# Mutational analysis of a minibinder against an XRE family regulator

The target was an XRE family transcriptional regulator from Actinomycetes, or possibly one domain of it.

Target sequence: MPNERLRGAMAAADVTKRALAERVEVNVKTVERWLTQGRRPHPGLRLAVARELGRDETYLWPELLADGRAAAASLSEIVQIWPTRPRVPHEVWHALMRQASSRIDVLVYAGGFLVESLDFVNIVRTKASANVWIRILLGEHESPEVMARAREEGLPSLPQRCRSTLEYLWETMSSPMVDIRTHRTPLYNSIYRFDDSMLVNTHSYGAYAARSPVQHLQRVPGGQLFDYYLDSFEAVWATGRPALL

Starting binder sequence: NPIDEIFKRGFATNFKALSPRQKRMTAGKLKRTIAHVEEELAKAGGARARLLQMQLDQQQRRLAELEAL

Co-folded model of the target and the binder:
């Protein structure tokens, strides 16, 4: 894509391609690529070219402003990080669940702490009655993928834990607002989405998910982190099968 | 048997309160579940087949109830 701002700035400064190349110590073909193909110089060269032409580098390469704004918006999506999942206070879980008014999405293998410690069955019933859409993805307890993760984590009970969570949630599927599927996917994260808020629990090879970090993300216009993990949820959801005991 | 109790409790959903769209979505989900159970049942034996048959019976009763409305 041609860079007309660079071309115009060179013309205004009466600087030829060869002169610019000599002054910033690059091949003239490199300058030609900047002009004709829109190739962006690395940071040191951008500053040198801007100085030679008497322009700001954001004038010559306006996409730098967009890149900076996207990065800032994405950083603003990170509300908090806890070093392990149990360090996330119950009050945080319940506040997110209570505030949810449109969607709850859960992607886990077992997620037993939800039904055993956070009263999640009753939360699902209450939210479904309030017309919140609820999608839950659990590991398929007889799948090779759950068995492989069980070995990797050193948790031989993982298949039984996946089944137990489904048993707790079984009757919630009577609501049209509740859709529970099982997946046969190796997970790199567990995801707990509540409208525009999300908790993401990292899965590392050989490490217990319960001992792994959790990020609280809040969706921000122009941010990319929340949408990245939501897209991952949707990809797994598309492969999910109706839950069976 | 705890599993039997899960299936005996029945369904608490008031199908009559569903909108026409919600009824269609629910029927679609039930039909997909039934098809999936039937597929797994064809491959299963022993205790697994008995459990799958219980699930199939439950989902078929739910669908029949919904469609009678």
């Amino acid at each position: 894509m041609p860079n007309e701002r660079l071309r115009g700035a060179m013309a205004a400064a009466d600087v030829t391609k060869r002169a610019l190349a000599e002054r910033v110590e690059v091949n003239v073909k490199t300058v030609e690529r900047w002009l004709t193909q829109g190739r962006r110089p690395h940071p040191g060269l951008r500053l040198a070219v801007a100085r030679e032409l008497g322009r700001d580098e954001t004038y010559l390469w306006p996409e730098l402003l967009a890149d900076g704004r996207a990065a800032a918006a994405s950083l603003s999506e990170i509300v908090q990080i806890w070093p392990t999942r149990p360090r996330v206070p119950h009050e945080v879980w319940h506040a997110l669940m209570r505030q949810a008014s449109s969607r709850i999405d859960v992607l886990v293998y077992a997620g037993g702490f939800l039904v055993e410690s956070l009263d999640f069955v009753n939360i699902v019933r209450t939210k479904a009655s309030a017309n919140v859409w609820i999608r839950i993805l659990l590991g398929e307890h007889e799948s090779p993928e759950v068995m492989a993760r069980a070995r990797e984590e050193g948790l031989p009970s993982l298949p039984q834990r996946c089944r137990s969570t489904l048993e707790y949630l079984w009757e919630t599927m009577s609501s049209p607002m509740v859709d529970i599927r099982t997946h046969r996917t190796p997970l790199y994260n567990s995801i707990y989405r509540f409208d525009d808020s999300m908790l993401v629990n990292t899965h590392s090879y050989g490490a217990y998910a319960a001992r792994s970090p959790v990020q609280h993300l809040q969706r921000v216009p122009g941010g990319q982190l929340f949408d990245y993990y939501l897209d991952s949820f949707e990809a797994v959801w598309a492969t999910g099968r109706p839950a069976l005991l | 048997n705890p599993i039997d109790e899960i299936f005996k409790r029945g369904f608490a959903t008031n199908f009559k309160a569903l909108s026409p769209r919600q009824k269609r979505m629910t029927a679609g989900k039930l039909k997909r579940t039934i098809a999936h159970v039937e597929e797994e049942l064809a491959k299963a034996g022993g205790a697994r087949a008995r459990l799958l048959q219980m699930q199939l019976d439950q989902q078929q009763r739910r669908l029949a109830e919904l469609e009678a409305l």

All structures and outcomes were computed predictions, and none was tested experimentally.

## 1. p.Ile3Val, p.Thr13Ser and p.Arg62Leu

In the starting binder, Ile3 (helix 1) lay against target Glu167, while loop residue Thr13 hydrogen-bonded to target Ser174. Arg62 (helix 3) touched that serine and bonded to the target's Met173 backbone.

Predicted binding stayed about level, and the starting design remained the current lead. Val3 met target Leu245, Ser13 only grazed Ser174, and Leu62 had no lasting partner. New contacts elsewhere, including binder Gln22 against target Trp133, may have offset the losses.

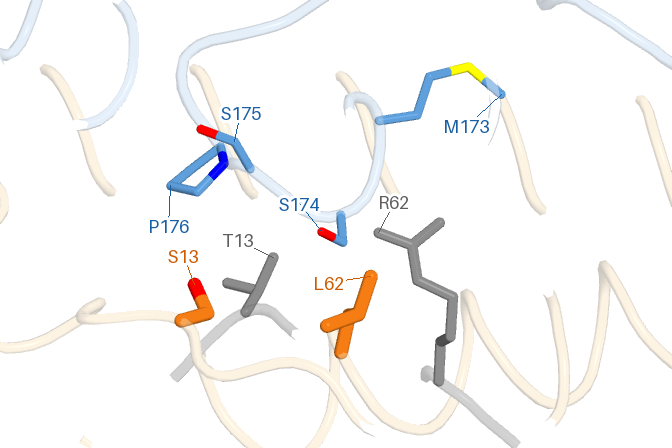
Mutations p.Thr13Ser and p.Arg62Leu near target Met173 to Pro176, with old side chains gray, new ones orange and target residues blue. Dashes in these pictures mark polar contacts in a single prediction; a bond that most other predictions lack is treated as absent in the text.

## 2. p.Ile6Gln

Binder Ile6, in helix 1, rested on target Glu167, Trp170 and Leu245.

With glutamine there, the binder was predicted to bind more loosely, and the mutant was dropped. It could not be placed reliably on the target. A polar amide probably suited the nonpolar surface of Trp170 and Leu245 poorly.

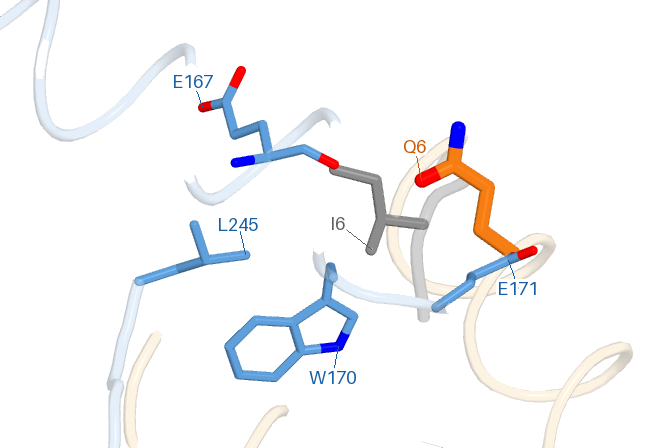
Mutation p.Ile6Gln, overlaid on the lead's pose, with target Glu167, Trp170, Glu171 and Leu245.

## 3. p.Phe11Val, p.Leu18Phe and p.Arg62His

Binder Phe11 (helix 1) and Arg62 both touched target Ser174, and loop residue Leu18 sat against target Pro176.

In silico, the mutant looked like a downgrade and was set aside. Its pose was uncertain. Arg62 had already been replaced without net cost, so suspicion fell more on the smaller Val11 or bulkier Phe18.

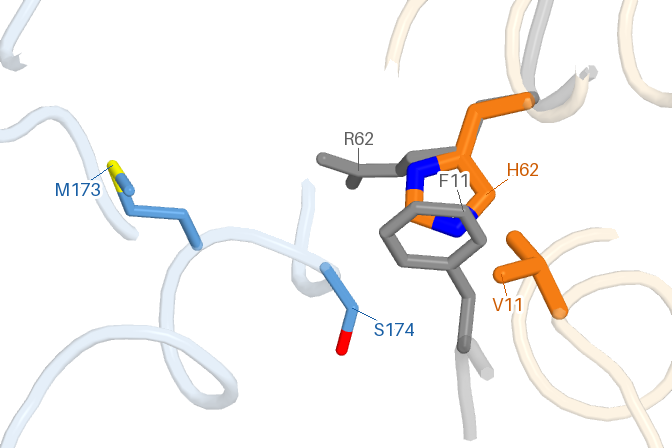
Mutations p.Phe11Val and p.Arg62His, overlaid on the lead's pose, with target Met173 and Ser174.

## 4. p.Thr26Phe

Binder Thr26, in helix 2, only brushed target Pro176.

The predicted effect on binding was favorable, and this mutant became the current lead. Phe26 lay against target Ser174 and Pro176, while binder Gln22 gained a hydrogen bond to target Asn131 and binder Phe11 reached target Glu171. Aromatic rings stack well on proline, and the larger side chain probably covered surface that threonine could hardly reach.

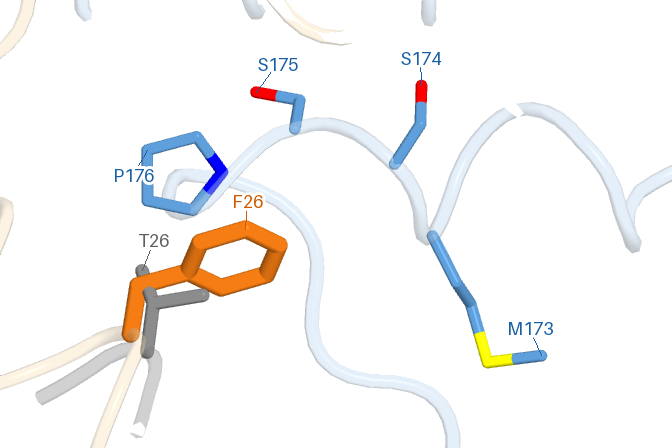
Mutation p.Thr26Phe beside target Met173 to Pro176.

## 5. p.Phe11Tyr, p.Lys29Glu and p.Arg62Lys

Binder Phe11 contacted target Glu171 and Ser174, and Arg62 also touched Ser174. Lys29 (helix 2) hydrogen-bonded to the target backbone at Ser175 and Val178.

The mutations greatly loosened the modelled grip and were discarded. No dependable pose emerged. Glu29 was the likeliest cause, since a carboxylate cannot donate hydrogen bonds to backbone carbonyls and would lie near target Asp179.

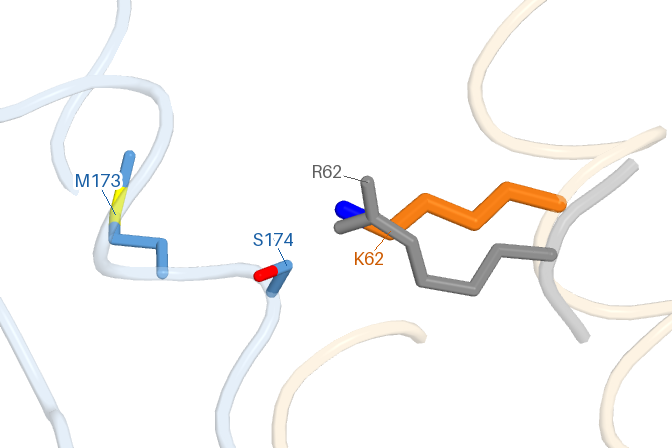
Mutation p.Arg62Lys, overlaid on the lead's pose, with target Met173 and Ser174.

## 6. p.Arg32Leu

Binder Arg32, in helix 2, made only glancing contact with target Pro242.

Computed binding hardly moved, so the lead kept arginine. Leu32 was equally distant from Pro242, suggesting that the position contributed little in this lead. Elsewhere, binder Arg9 paired with target Glu171, Lys29 rearranged its backbone bonds, and Gln22 lost its bond to target Asn131.

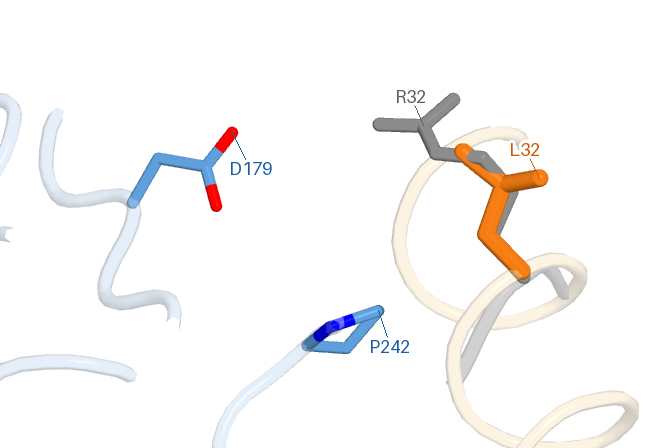
Mutation p.Arg32Leu with target Asp179 and Pro242.

## 7. p.Ala12Lys, p.His36Lys and p.Gln55Leu

The binder's loop residue Ala12 had no regular partner. His36 (helix 2) nestled against target Arg241, Pro242 and Leu244. Gln55 (helix 3) touched target Trp170 and Leu245, bonding to the latter's backbone.

Once mutated, the binder was predicted to bind far more loosely, and the lead stood. The complex could not be modelled with confidence. Lys36 may have mattered most, replacing a flat ring with a positive charge beside Arg241.

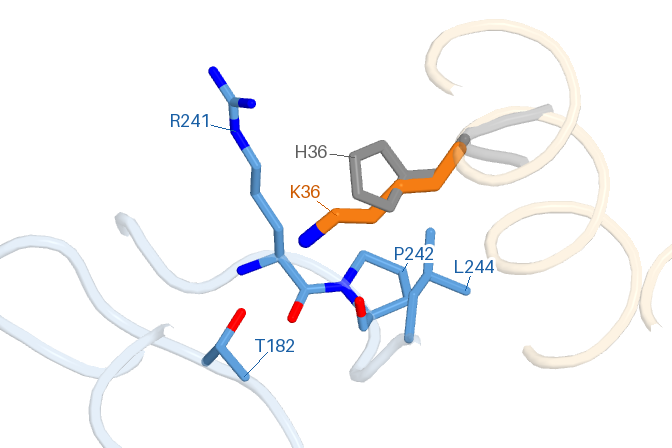
Mutation p.His36Lys, overlaid on the lead's pose, with target Thr182, Arg241, Pro242 and Leu244.

## 8. p.Phe11Met, p.Leu51Glu and p.Leu52Ala

Binder Phe11 lay on target Glu171 and Ser174. In helix 3, Leu51 contacted target Leu245 and Leu52 skimmed target Leu244.

Modelling indicated a severe downgrade, and nothing was kept. No convincing pose was found. Exchanging the leucines for a charge and a methyl group may have weakened both nonpolar contact and the binder's own packing, though Met11 could also have contributed.

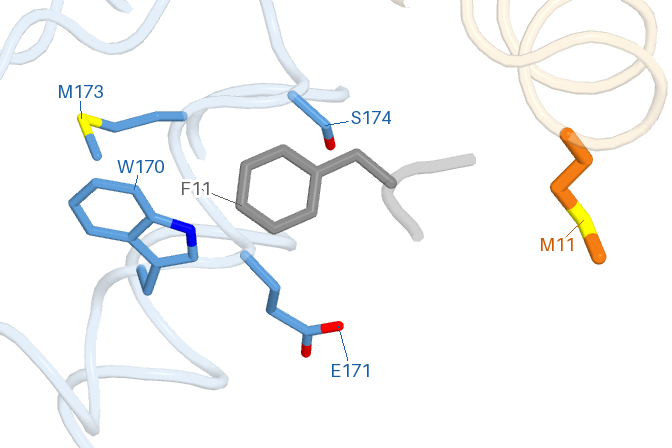
Mutation p.Phe11Met, overlaid on the lead's pose, with target Trp170, Glu171, Met173 and Ser174.

## 9. p.Ala12Val, p.Lys29Ala and p.His36Thr

Binder Ala12 stood clear of the target, Lys29 bonded to the target's Ser175 and Val178 backbone, and His36 rested on target Arg241, Pro242 and Leu244.

The computed verdict was strongly unfavorable, leaving the lead unchanged. The mutant's placement was unreliable. Shortening both Lys29 and His36 plausibly deprived helix 2 of its main anchors.

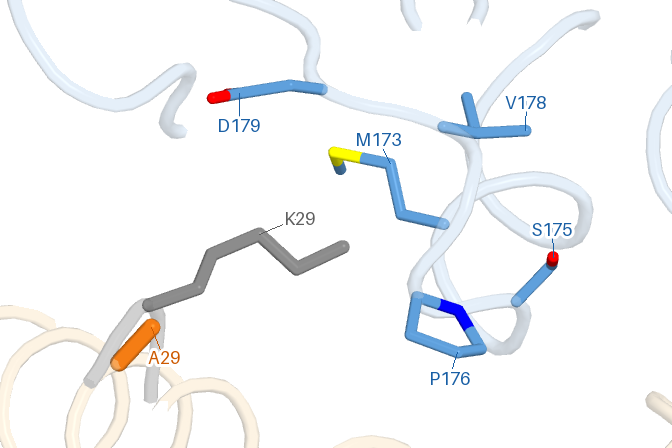
Mutation p.Lys29Ala with target Met173, Ser175, Pro176, Val178 and Asp179.

## 10. p.Ala35Asp, p.Gln55Met and p.Gln58His

Binder Ala35 (helix 2) made no persistent contact. In helix 3, Gln55 touched target Trp170 and bonded to the target's Leu245 backbone, while Gln58 hydrogen-bonded to Trp170.

The mutations greatly tightened the predicted grip, and all were carried into a new lead. Yet Asp35 and His58 had no stable partners, and Met55 only brushed Leu245. Instead, the backbone at binder Ile6 and Phe7 gained hydrogen bonds to Trp170, and binder Arg9 formed a salt bridge with target Glu171, while Phe11 and Leu51 lost packing. Removing the glutamines may have freed Trp170 to engage helix 1, but no mutation could be credited individually.

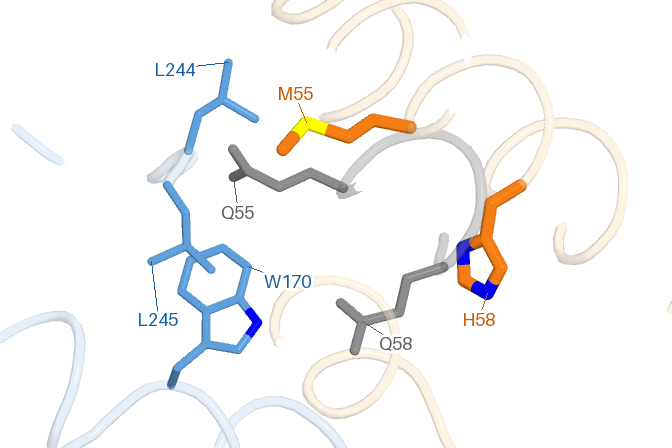
Mutations p.Gln55Met and p.Gln58His with target Trp170, Leu244 and Leu245.

## 11. p.Ala12Gly, p.Lys29Ala and p.Leu52Met

Binder Ala12 now grazed target Ser174, and Leu52 had no partner. Lys29 bonded to the target backbone at Met173, Ser175 and Val178 and lay against target Asp179.

Predicted binding fell sharply, and the mutant was rejected. No trustworthy pose remained. Loss of the lysine's hydrogen bonds was the simplest explanation, although glycine may also have made the loop more flexible.

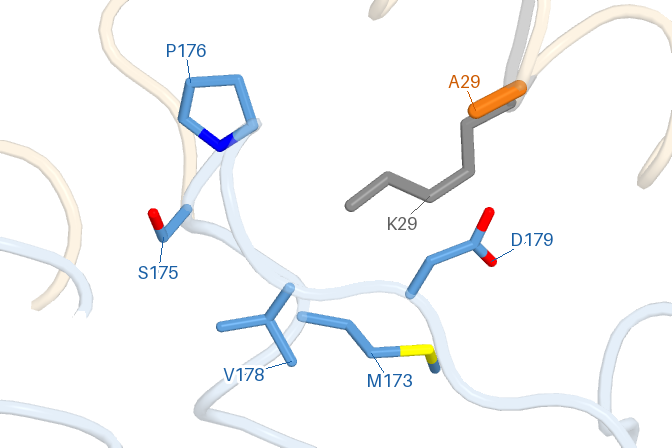
Mutation p.Lys29Ala, overlaid on the lead's pose, with target Met173, Ser175, Pro176, Val178 and Asp179.

## 12. p.Arg9Phe, p.Phe26Asp and p.Glu39Ser

Binder Arg9 (helix 1) and Glu39 (helix 2) formed salt bridges with target Glu171 and Arg241, respectively. Phe26 covered target Ser174 and Pro176.

With these mutations, the binder was expected to hold far more weakly, and the lead was retained. The pose was left in doubt. The charge pairs were removed and a carboxylate replaced the ring over Pro176, any of which could have been costly.

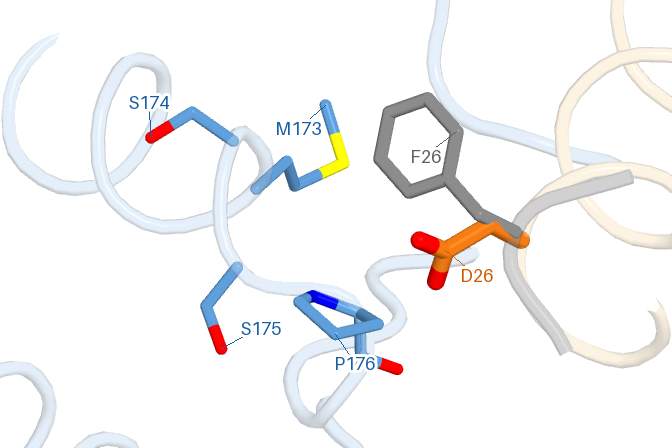
Mutation p.Phe26Asp, overlaid on the lead's pose, with target Met173 to Pro176.

## 13. p.Phe7Leu, p.Phe26Thr and p.Met55Gln

Binder Phe7 (helix 1) lay against target Trp170 and bonded to it through the backbone. Phe26 covered target Ser174 and Pro176, and Met55 skimmed target Leu245.

In silico, this was a large downgrade and went no further. Leu7 kept the packing but lost the hydrogen bond, and Thr26 scarcely reached Pro176. Gln55 regained its bond to the Leu245 backbone, which apparently could not compensate for weaker contacts on helices 1 and 2.

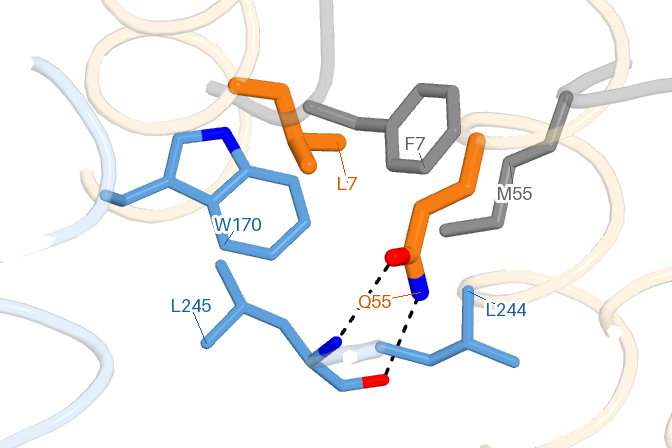
Mutations p.Phe7Leu and p.Met55Gln with target Trp170, Leu244 and Leu245.

## 14. p.Phe7Ile, p.Phe26Thr and p.Asp35Ala

Binder Phe7 engaged target Trp170 and Phe26 lay over target Ser174 and Pro176, whereas Asp35 had no steady partner.

The predicted effect was unfavorable, and the lead stayed. Ile7 kept the backbone bond but lost the packing, Thr26 again fell short, and Ala35 remained unengaged. As in the preceding mutant, binder Ile6, Gln22 and Met25 lost contacts with target Leu245, Asn131 and Met177, respectively, suggesting that one or both phenylalanines helped seat their neighbors.

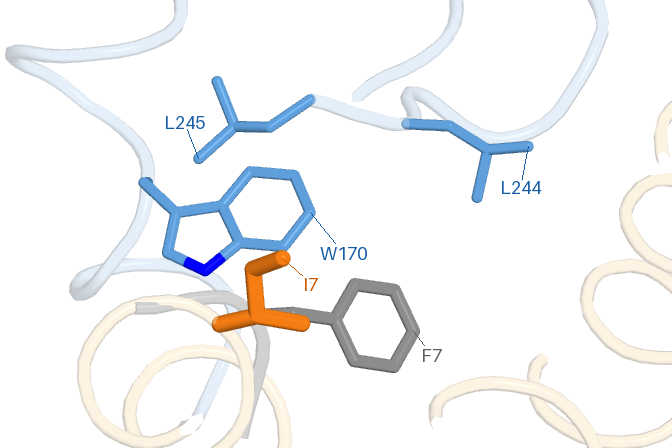
Mutation p.Phe7Ile with target Trp170, Leu244 and Leu245.

## 15. p.Ile3Thr, p.Phe7Ile and p.Arg9Met

Along binder helix 1, Ile3 brushed target Leu245, Phe7 engaged target Trp170, and Arg9 paired with target Glu171.

The modelled grip was greatly loosened, so the mutant was abandoned. Thr3 and Ile7 made no lasting contact, and Met9 touched Glu171 without forming a salt bridge. Losing the aromatic contact and charge pair together probably weakened this helix's attachment.

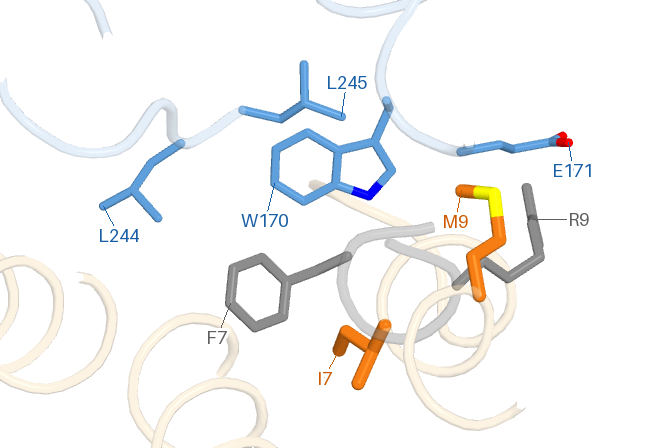
Mutations p.Arg9Met and p.Phe7Ile with target Trp170, Glu171, Leu244 and Leu245.

## 16. p.Ile6Phe, p.Met25Ala and p.Lys29Glu

Binder Ile6 contacted target Trp170 and Leu245, Met25 (helix 2) lay on target Trp133 and Met177, and Lys29 bonded to the target backbone beside Asp179.

Computed binding dropped steeply, and the lead was unchanged. No credible pose was obtained. Repulsion between Glu29 and Asp179, lost nonpolar contact at Ala25 and crowding by Phe6 were all possible causes.

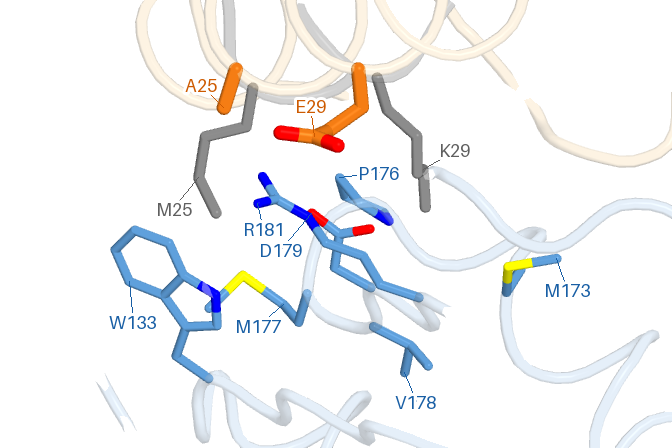
Mutations p.Lys29Glu and p.Met25Ala, overlaid on the lead's pose, with target residues including Trp133, Met177 and Asp179.

## 17. p.Phe11Leu, p.Arg21Tyr and p.Glu39Val

Binder Phe11 lightly touched target Trp170 and Ser174, Arg21 (helix 2) had no regular partner, and Glu39 paired with target Arg241.

So mutated, the binder was predicted to bind much more loosely and was not pursued. Tyr21 reached target Trp133, but Leu11 and Val39 were disengaged. Binder Ile6 and His36 also lost hydrogen bonds to target Trp170 and Pro242. The new aromatic contact seemingly could not offset these losses and the broken salt bridge.

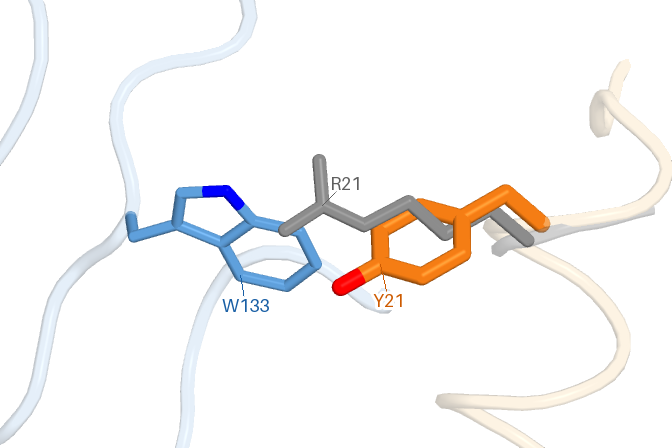
Mutation p.Arg21Tyr beside target Trp133.

## 18. p.Ile6Met

Binder Ile6 sat against target Trp170 and Leu245, and its backbone bonded to Trp170.

Modelling showed a major downgrade, and isoleucine was kept. Met6 still touched Trp170 but lost Leu245, and neither it nor binder Phe7 retained a backbone bond to the tryptophan. Because glutamine had also fared poorly, the site probably required a compact, branched shape as well as nonpolar character.

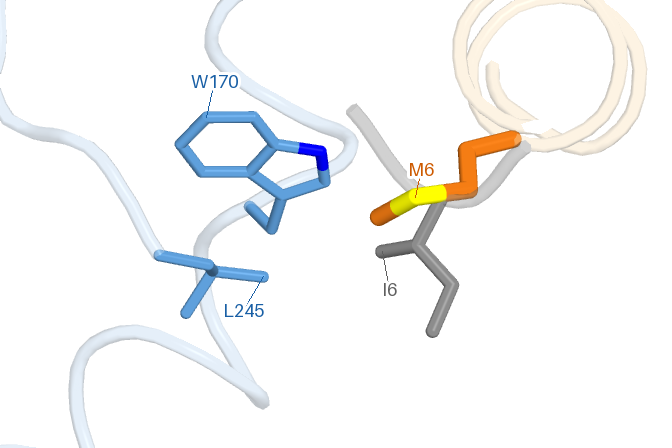
Mutation p.Ile6Met with target Trp170 and Leu245.

## What the predictions favored

The best design was mutant 10, carrying p.Thr26Phe, p.Ala35Asp, p.Gln55Met and p.Gln58His. It was predicted to bind far better than the starting design, with a confidently modelled interface.

Final binder sequence: NPIDEIFKRGFATNFKALSPRQKRMFAGKLKRTIDHVEEELAKAGGARARLLQMMLDHQQRRLAELEAL

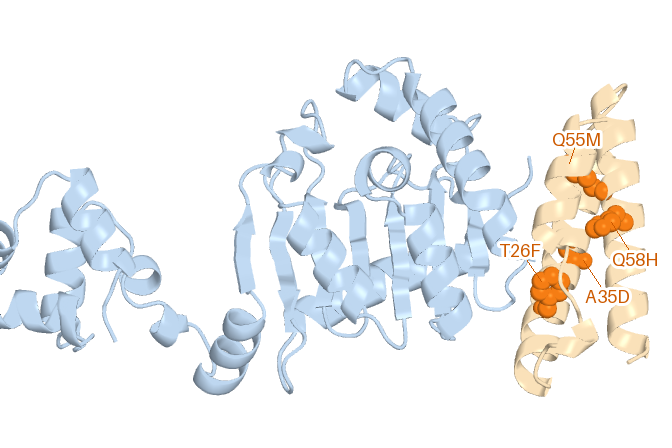
The final complex, with the target pale blue, the binder pale orange and side chains differing from the start as orange spheres.

On binder helix 1, the predictions favored branched Ile6 against target Trp170 and Leu245, aromatic Phe7 on Trp170, and positive Arg9 opposite target Glu171. On helix 2, they favored nonpolar Met25 on target Trp133 and Met177, aromatic Phe26 over target Pro176, and Lys29 donating hydrogen bonds to the target backbone. Further along, they favored the His36 ring at target Pro242 and Leu244, and acidic Glu39 facing target Arg241. Only positions 6 and 26 among these were tested singly, so the other preferences remained inferences.

The predictions argued against glutamine or methionine at binder position 6, small or acidic residues at 26 and 29, and removal of the salt bridges at 9 and 39. They did not appear to require hydrogen bonds from positions 55, 58 or 62 of helix 3, favoring instead a close fit of helices 1 and 2 around target Trp170 and Pro176.